# Fitting a minibinder to a mycobacterial thioesterase domain

A tryptophan on a helix was the landmark of this site on a thioesterase domain-containing protein from *Mycobacterium simiae*. Phenylalanines and charged residues shared the helix, and a β-strand ran nearby. All structures and binding effects described here were computed, not measured, and may be mistaken.

Target sequence: MGRLGTGEAMNDETDADGVKKFVEKCQVYFDDLDAFGMFYHGRYLALIDRAFFACVWRLGFTPGHEDLHQVVRETNLVFIEPIRQIGDVDVIFWASRVGRSSALFDFVVKSAAGEHVRGSRSVIKFDPATGRSKPWGEKIRAVFDPGSDDPKQ

Starting minibinder, 93 residues: GVELVREKAFEEWVPDADGRLVRVTIYQAEASFDDDDDDDDVLDEAFDVFREALRRRGVDDLSPYNFILSFGPPDDDDDTPFAFLTVAVPRRR

Modelled complex:
């Protein structure tokens, strides 16, 4: 069951716990399936980065928006089933925590064949001019709202 | 030290908030490092390597663009550390 977007927020949803989830359909190209060992794990990072940018651009973040200057300090992936074919996959994003200058973004990659990867990224907003972290703006907080106004750390 | 391993650039057409397609050049680069003495030193070295690679492609400054810098490996069976940069450069036509 695929999604076909035309530049609108298609098939995004809020789950039963109030968490806003965003779905991006991405194309897996032949080069993405190259068997170089170094790029096997980098291939998923490249896909996740592309999907994340597509998501936030659709949601109205401008190029160079400072909330999109990010350093990922930790990535956790659970590999379930390899992507074996070119074509469409869905990347589903949400945030389980949004702190002052950090966030935990979560994602699932799946296709018609099933789930391929689940994961999370611990992200810090980074100011490239100063080399220091910087607080998230209000737009990213409103968009990636974890769904609770009584957060637990 | 930190050594550039691979880089590539490709173009995508993505809709903006108004639904208009914007052409975006995506630059992606990977660098490896073997002796991890200090995480802060590796971060600085990775940015230096990636800035030089991007400068050769006409991207002199990251602040006008979207970027994500990541460190790996993910928590699994690969023990070679790497840094990975994605930069998104919108094109004006």
């Amino acid at each position: 069951m695929g999604r076909l977007g035309t530049g609108e927020a298609m098939n995004d949803e809020t789950d039963a716990d109030g968490v806003k989830k965003f779905v991006e359909k991405c194309q897996v190209y032949f080069d993405d399936l190259d068997a170089f060992g170094m790029f096997y794990h980098g291939r998923y990072l490249a896909l996740i980065d592309r999907a994340f940018f597509a998501c936030v651009w659709r949601l109205g973040f401008t190029p160079g928006h400072e909330d999109l200057h990010q350093v990922v300090r930790e990535t956790n992936l659970v590999f379930i089933e390899p992507i074996r074919q070119i074509g469409d996959v869905d990347v589903i994003f949400w945030a389980s925590r949004v702190g002052r200058s950090s966030a935990l973004f979560d994602f699932v990659v799946k296709s018609a064949a099933g789930e391929h990867v689940r994961g999370s990224r611990s992200v810090i907003k980074f100011d490239p001019a100063t080399g220091r972290s910087k607080p998230w703006g209000e737009k990213i907080r409103a968009v990636f709202d974890p769904g609770s106004d009584d957060p637990k750390q | 030290g930190v050594e550039l391993v691979r880089e590539k650039a490709f173009e995508e057409w993505v809709p903006d908030a108004d639904g208009r397609l914007v052409r975006v050049t995506i630059y992606q680069a990977e660098a490896s490092f073997d002796d991890d003495d200090d995480d802060d030193d590796v971060l600085d070295e990775a940015f230096d390597v990636f800035r030089e690679a991007l400068r050769r492609r006409g991207v002199d400054d990251l602040s006008p663009y979207n970027f994500i810098l990541s460190f790996g490996p993910p928590d699994d069976d690969d023990d070679t550390p790497f840094a990975f940069l994605t930069v998104a450069v919108p094109r004006r036509r």

The binder's third strand paired with the target's backbone at Leu68, Gln70 and Val72, while side chains from its sheet met target Asp49, Arg50, Phe53 and Trp57. Each round mutated the parent, meaning the best design up to that point.

## Round 1: Arg6→His/Val24→Met/Ile68→Leu

These mutations were predicted to impair binding and were dropped. Binder position 6 had no steady contact either way, and Met24 lay against target Trp57 as valine had. The new leucine kept target Asp49 and Phe53 and added Gln70, so the contacts did not explain the decline.

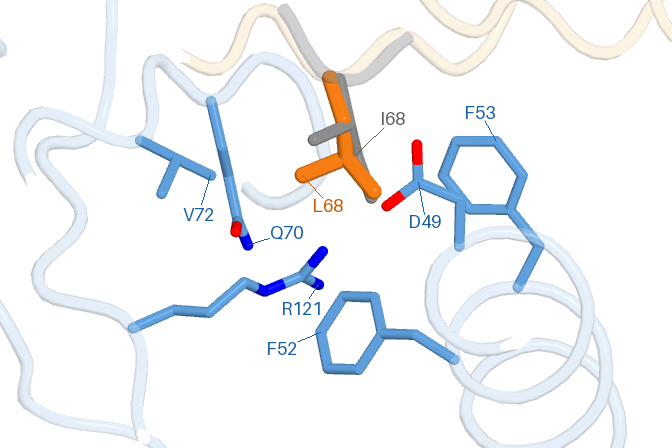
Ile68→Leu near target Asp49, Phe53 and Gln70, with the old side chain gray, the new one orange and target residues blue. In every panel, a dashed line is a polar contact in that particular model; only those that persist from model to model count as bonds in the text.

## Round 2: Phe67→Trp/Asp76→Arg

The calculation favored this pair, which entered the parent. On the binder's third strand, Trp67 preserved the backbone pairing and the contacts with target His69 and Pro128, while its side chain exchanged target Phe126 for Gln70. Binder loop position 76 made no lasting contact, so the broader indole ring was the likelier contributor, although it was not tested alone.

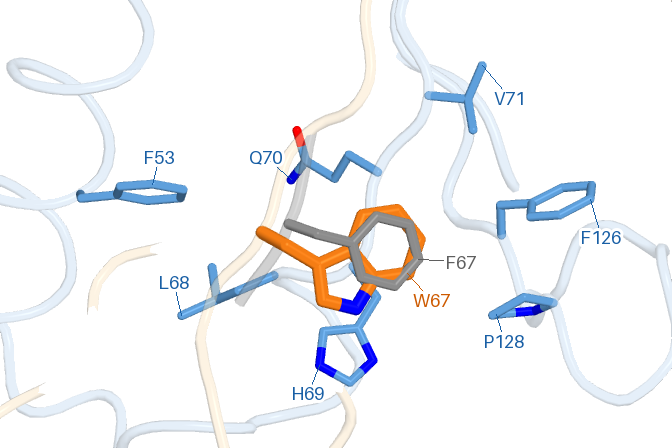
Phe67→Trp among target His69, Gln70, Phe126 and Pro128.

## Round 3: Lys8→Arg/Asn66→Met

This variant was predicted to bind better and became the parent. Arg8, on the binder's first strand, retained salt bridges to target Asp31 and Asp32 and leaned on target Arg43, despite nearby positive charge. Binder Met66 kept target Phe53 and Leu68 and reached Trp57 and Pro63. A flexible, nonpolar chain plausibly suited that hydrophobic patch better than an amide, but either mutation could have supplied the gain.

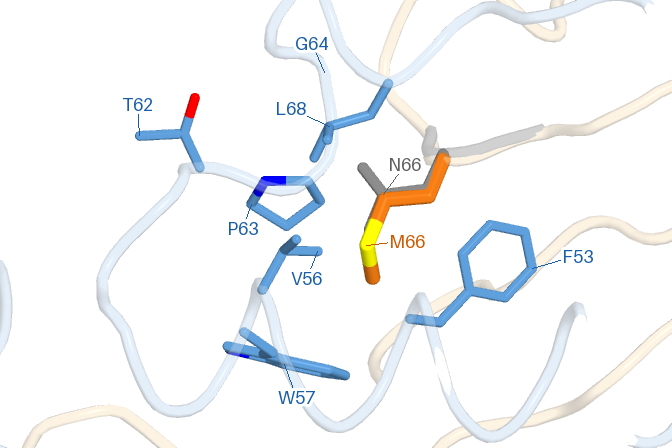
Asn66→Met beside target Phe53, Trp57, Pro63 and Leu68.

## Round 4: Leu62→Ile/Ser63→Gly/Met66→Tyr

The combination was strongly disfavored by the calculation and discarded. In the parent, loop residues 62 and 63 only grazed the target, whereas Met66 occupied the hydrophobic patch. The variant could not be placed reliably, leaving crowding by tyrosine or loosening by glycine as conjectures.

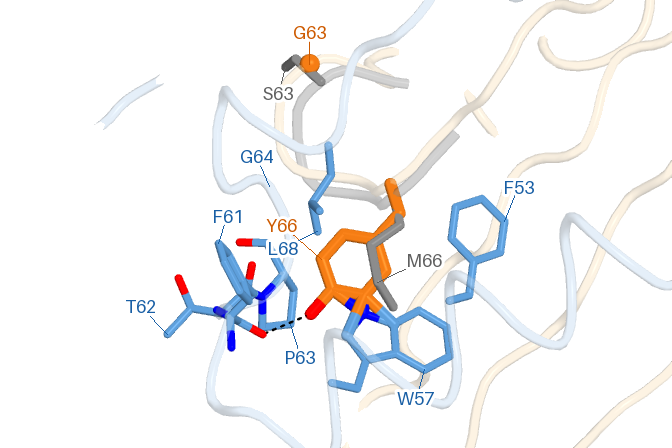
Met66→Tyr and Ser63→Gly with target Phe53, Trp57, Pro63 and Leu68.

## Round 5: Ser63→Ala/Trp67→Phe

Predicted binding worsened, and the parent stood. Binder Ala63 made a backbone hydrogen bond to target His69, which serine had only brushed. Binder Phe67 kept the strand pairing but shifted its packing from target Gln70 back to Phe126, consistent with a preference for the larger ring.

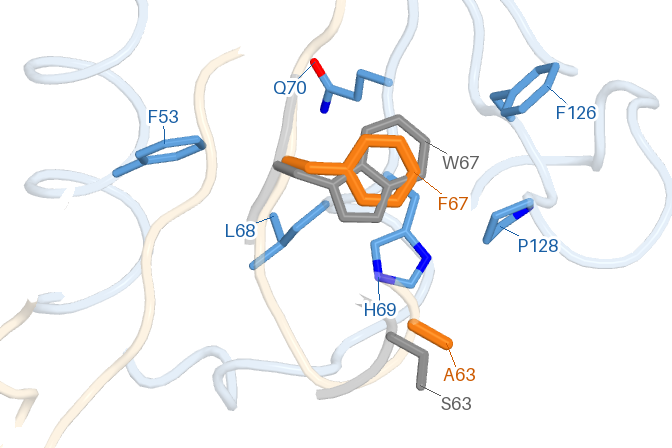
Trp67→Phe and Ser63→Ala near target His69, Gln70, Phe126 and Pro128.

## Round 6: Glu12→Met/Ala17→Pro

This pair was predicted to impair binding severely and was not kept. Glu12, on the binder's first strand, had hydrogen-bonded to target Tyr29 and formed a salt bridge with target Arg50; uncharged methionine did neither. Binder Pro17 settled against target Gly60, though it may also have strained its own loop.

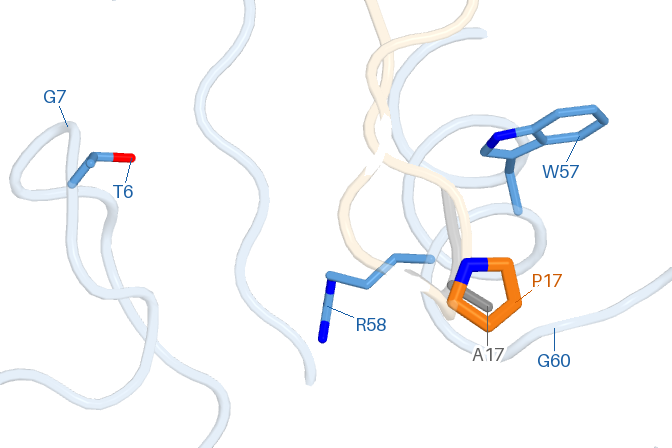
Ala17→Pro beside target Trp57, Arg58 and Gly60.

## Round 7: Glu12→Met/Leu43→Ile

The variant was predicted to bind worse and was set aside. Binder Met12 again forfeited the polar contacts, while Ile43, on the binder's helix, held target Phe126 but lost Val71. The repeated decline suggested that the carboxylate at position 12 mattered.

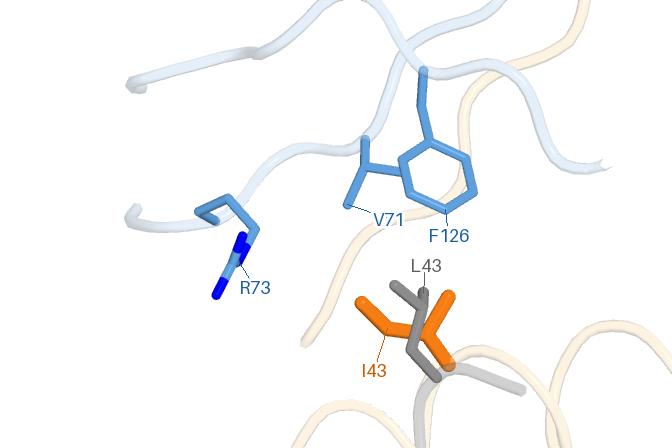
Leu43→Ile with target Val71, Arg73 and Phe126.

## Round 8: Ser70→Arg/Pro90→Ala

The calculation strongly disfavored these mutations, and neither was retained. Binder Arg70 kept target Val72 and added Leu45 and a salt bridge to Asp49; binder Ala90 touched target Trp57 and Pro63 as proline had. Elsewhere, binder Asp40 lost its bridge to target Arg73. Accommodating a long, charged chain on the pairing strand may have cost more than the new ion pair returned.

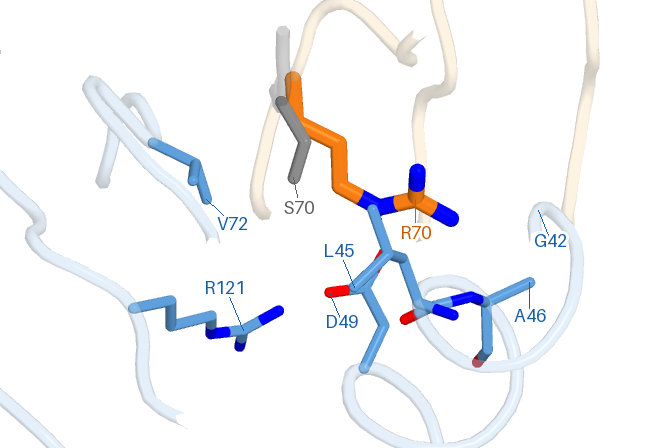
Ser70→Arg near target Leu45, Asp49 and Val72.

## Round 9: Ala17→Gln/Asp40→Thr/Trp67→Phe

Much worse binding was predicted, so the parent remained. Binder Gln17 reached target Gly60, but neutral Thr40 gave up the binder helix's salt bridge to target Arg73. Binder Phe67 no longer rested on target Gln70, and the two losses may have compounded.

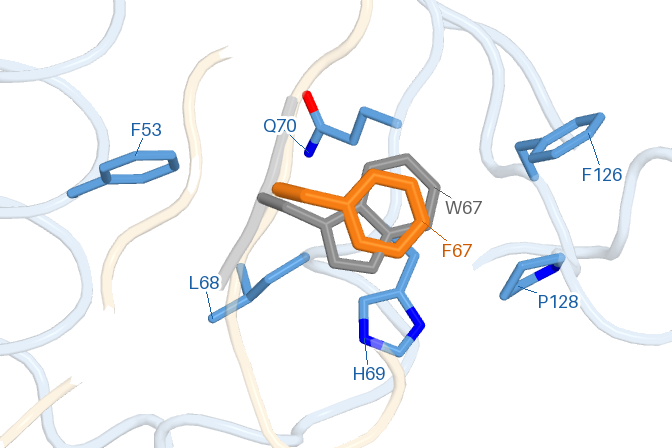
Trp67→Phe beside target His69, Gln70 and Pro128.

## Round 10: Tyr65→Leu/Ser70→Pro

This variant was predicted to bind far worse and was abandoned. The parent's Tyr65 had bonded through its backbone to target His69, and its Ser70 had touched target Val72. No dependable arrangement emerged for the variant. Proline, which lacks an amide hydrogen and fits strands poorly, may have distorted the pairing edge.

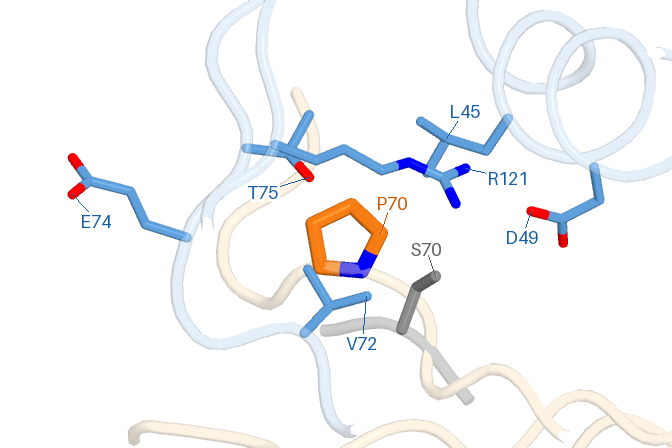
Ser70→Pro with target Leu45, Asp49 and Val72.

## Round 11: Glu12→Arg/Leu69→Phe

The pair was disfavored by the calculation and left behind. Binder Arg12 put a positive charge beside target Arg50, where there had been a salt bridge. Binder Phe69 maintained the backbone pairing and added contact with target Val71, making the charge reversal the more likely liability.

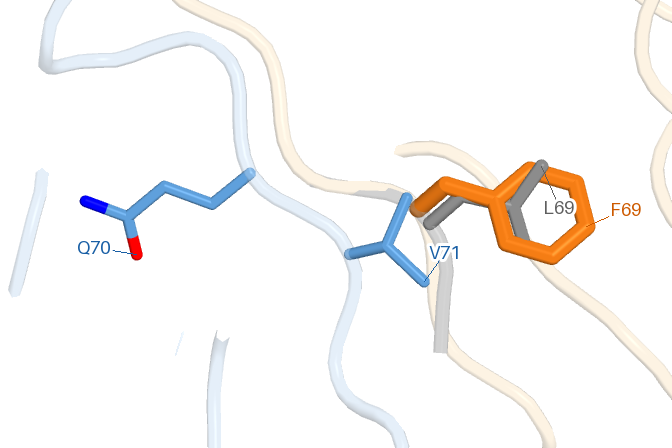
Leu69→Phe beside target Gln70 and Val71.

## Round 12: Val22→Thr/Gln28→Glu/Phe84→Tyr

Together these mutations were predicted to improve binding, and all were carried forward. On the binder's second strand, Thr22 kept valine's contact with target Trp57 and added a hydrogen bond, while Glu28 turned a glancing approach into packing against target Ala46 and a salt bridge to Arg50. On its fourth strand, Tyr84 met target Gly42 and Leu45 instead of Ala46. Added acid plausibly suited this arginine-bearing surface, though the contributions were not separated.

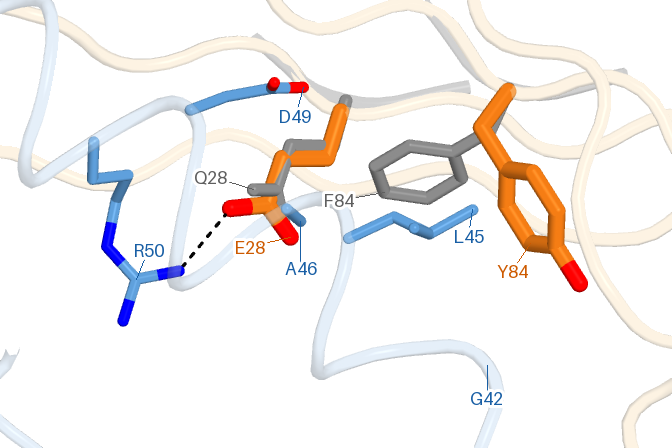
Phe84→Tyr and Gln28→Glu near target Gly42, Leu45, Ala46 and Arg50.

## Round 13: Asp39→Glu/Leu69→Glu

A large loss of binding was predicted, and the parent was kept. Its Asp39 had scarcely reached target Arg73, whereas its Leu69 had paired with the backbone of target Gln70 and Val72. Without a credible model of the variant complex, the cost of a charge on this strand remained only a possible explanation.

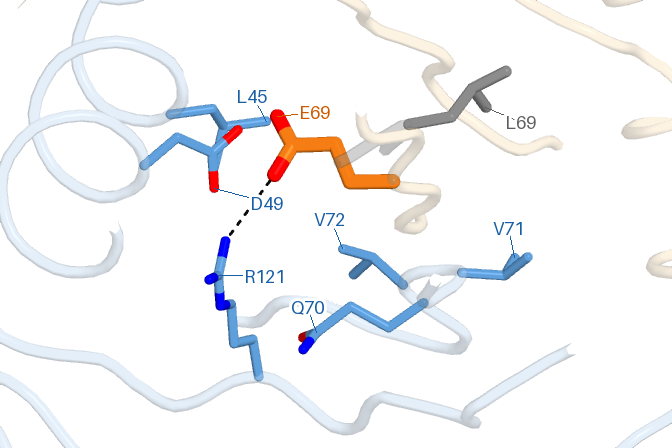
Leu69→Glu with target Gln70, Val71 and Val72.

## Round 14: Trp67→Phe/Tyr84→Phe

The calculation disfavored this double reversion, which was not adopted. Binder Phe84 touched target Gly42 and Leu45 just as tyrosine had, but binder Phe67 again lost its packing against target Gln70. That pointed toward position 67, although salt bridges to target Asp31 and Arg43 also changed.

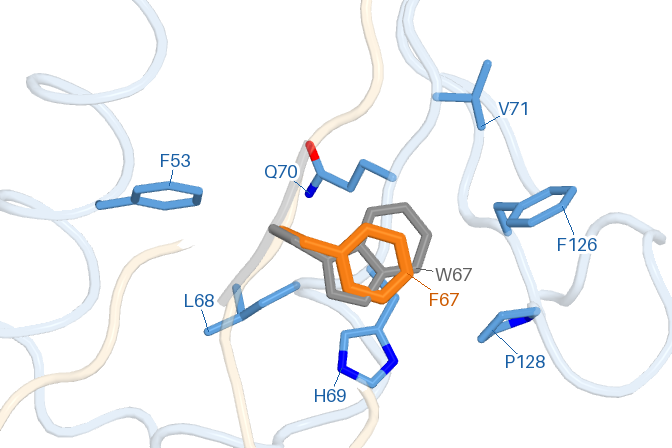
Trp67→Phe among target His69, Gln70, Phe126 and Pro128.

## Round 15: Val87→Leu/Ala88→Lys

These fourth-strand mutations were predicted to impair binding and were rejected. Binder position 87 stayed at the fringe of target Phe53, while binder Lys88 kept that ring and extended to target Trp57. Holding a charge against an aromatic patch may have outweighed the added contact.

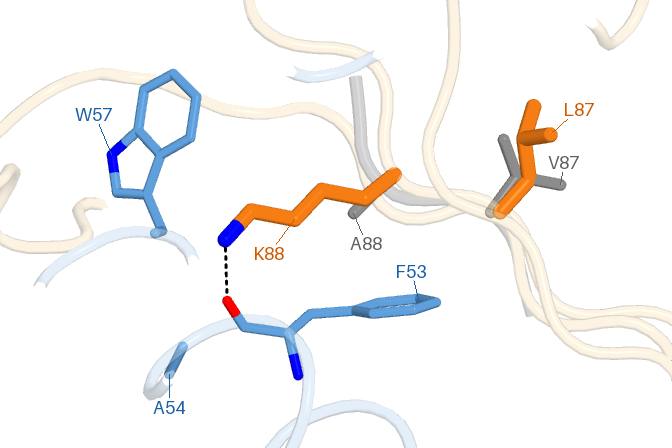
Ala88→Lys and Val87→Leu beside target Phe53, Ala54 and Trp57.

## Round 16: Glu12→Asp/Met66→Ile/Leu69→Arg

The variant was predicted to bind much worse and did not replace the parent. It shortened the acid that had reached target Tyr29 and Arg50, branched the side chain beside target Phe53, and charged the pairing strand. Its placement was too uncertain to show which change mattered.

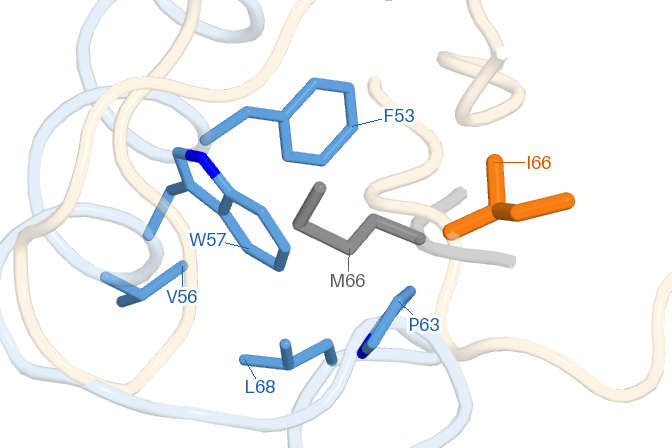
Met66→Ile, laid onto the parent's pose, with target Phe53, Pro63 and Leu68.

## Round 17: Glu12→Val/Val14→Ile/Ile68→Tyr

This set was heavily disfavored by the calculation and dropped. Binder Val12 lost hold of target Tyr29 and Arg50, while binder Ile14 preserved contact with target Ala54 and Trp57. Binder Tyr68 traded target Phe53 for Phe52, perhaps because the ring was too bulky for isoleucine's place.

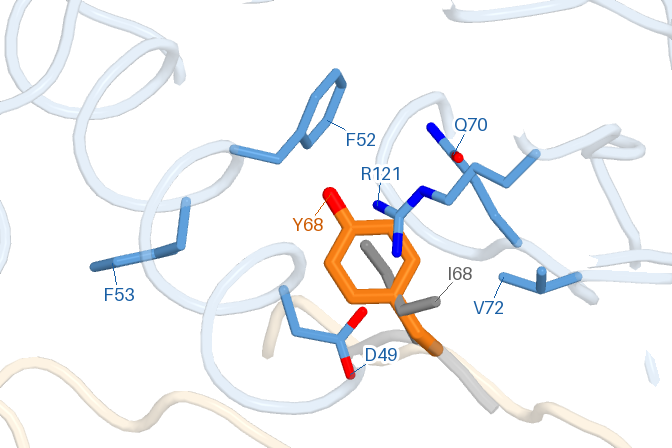
Ile68→Tyr near target Asp49, Phe52, Phe53 and Gln70.

## The resulting design

The best design arose in round 12 and was predicted to bind far better than the start. It carried Lys8→Arg/Val22→Thr/Gln28→Glu/Asn66→Met/Phe67→Trp/Asp76→Arg/Phe84→Tyr.

Final sequence: GVELVRERAFEEWVPDADGRLTRVTIYEAEASFDDDDDDDDVLDEAFDVFREALRRRGVDDLSPYMWILSFGPPDRDDDTPFAYLTVAVPRRR

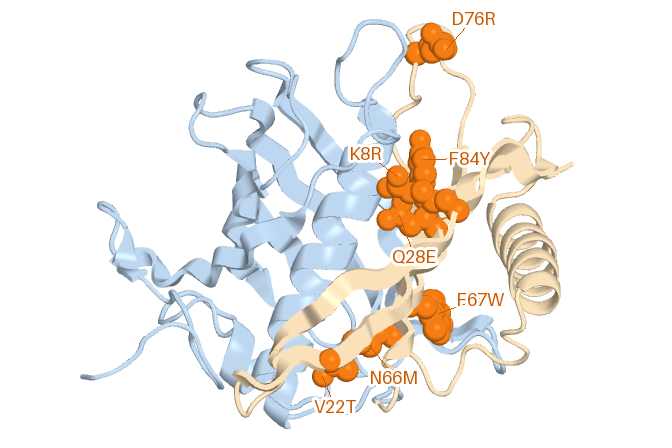
The final complex, with the target pale blue, the binder pale orange and side chains that differ from the start as orange spheres.

## What the target asked of a binder

The predictions favored a binder strand paired with the target's backbone through binder positions 67, 69 and 71. Along it, they favored flexible, nonpolar Met66 and branched Ile68 against target Phe53, a broad Trp67 against target His69, Gln70 and Pro128, and a small Ser70.

Around this core, the favored designs matched charges: binder Glu12 and Glu28 with target Arg50, binder Asp40 with target Arg73, and binder Arg8 with target Asp31 and Asp32. They also offered a small hydrogen-bonding Thr22 to target Trp57 and an aromatic ring at position 84 to target Gly42 and Leu45.

The calculation disfavored variants that replaced binder Glu12 or Met66, returned position 67 to phenylalanine, put leucine or tyrosine at 68, charged 69, 70 or 88, or placed proline at 70. Because mutations always came in groups, these preferences remained inferences, best supported where they recurred, as at positions 12 and 67.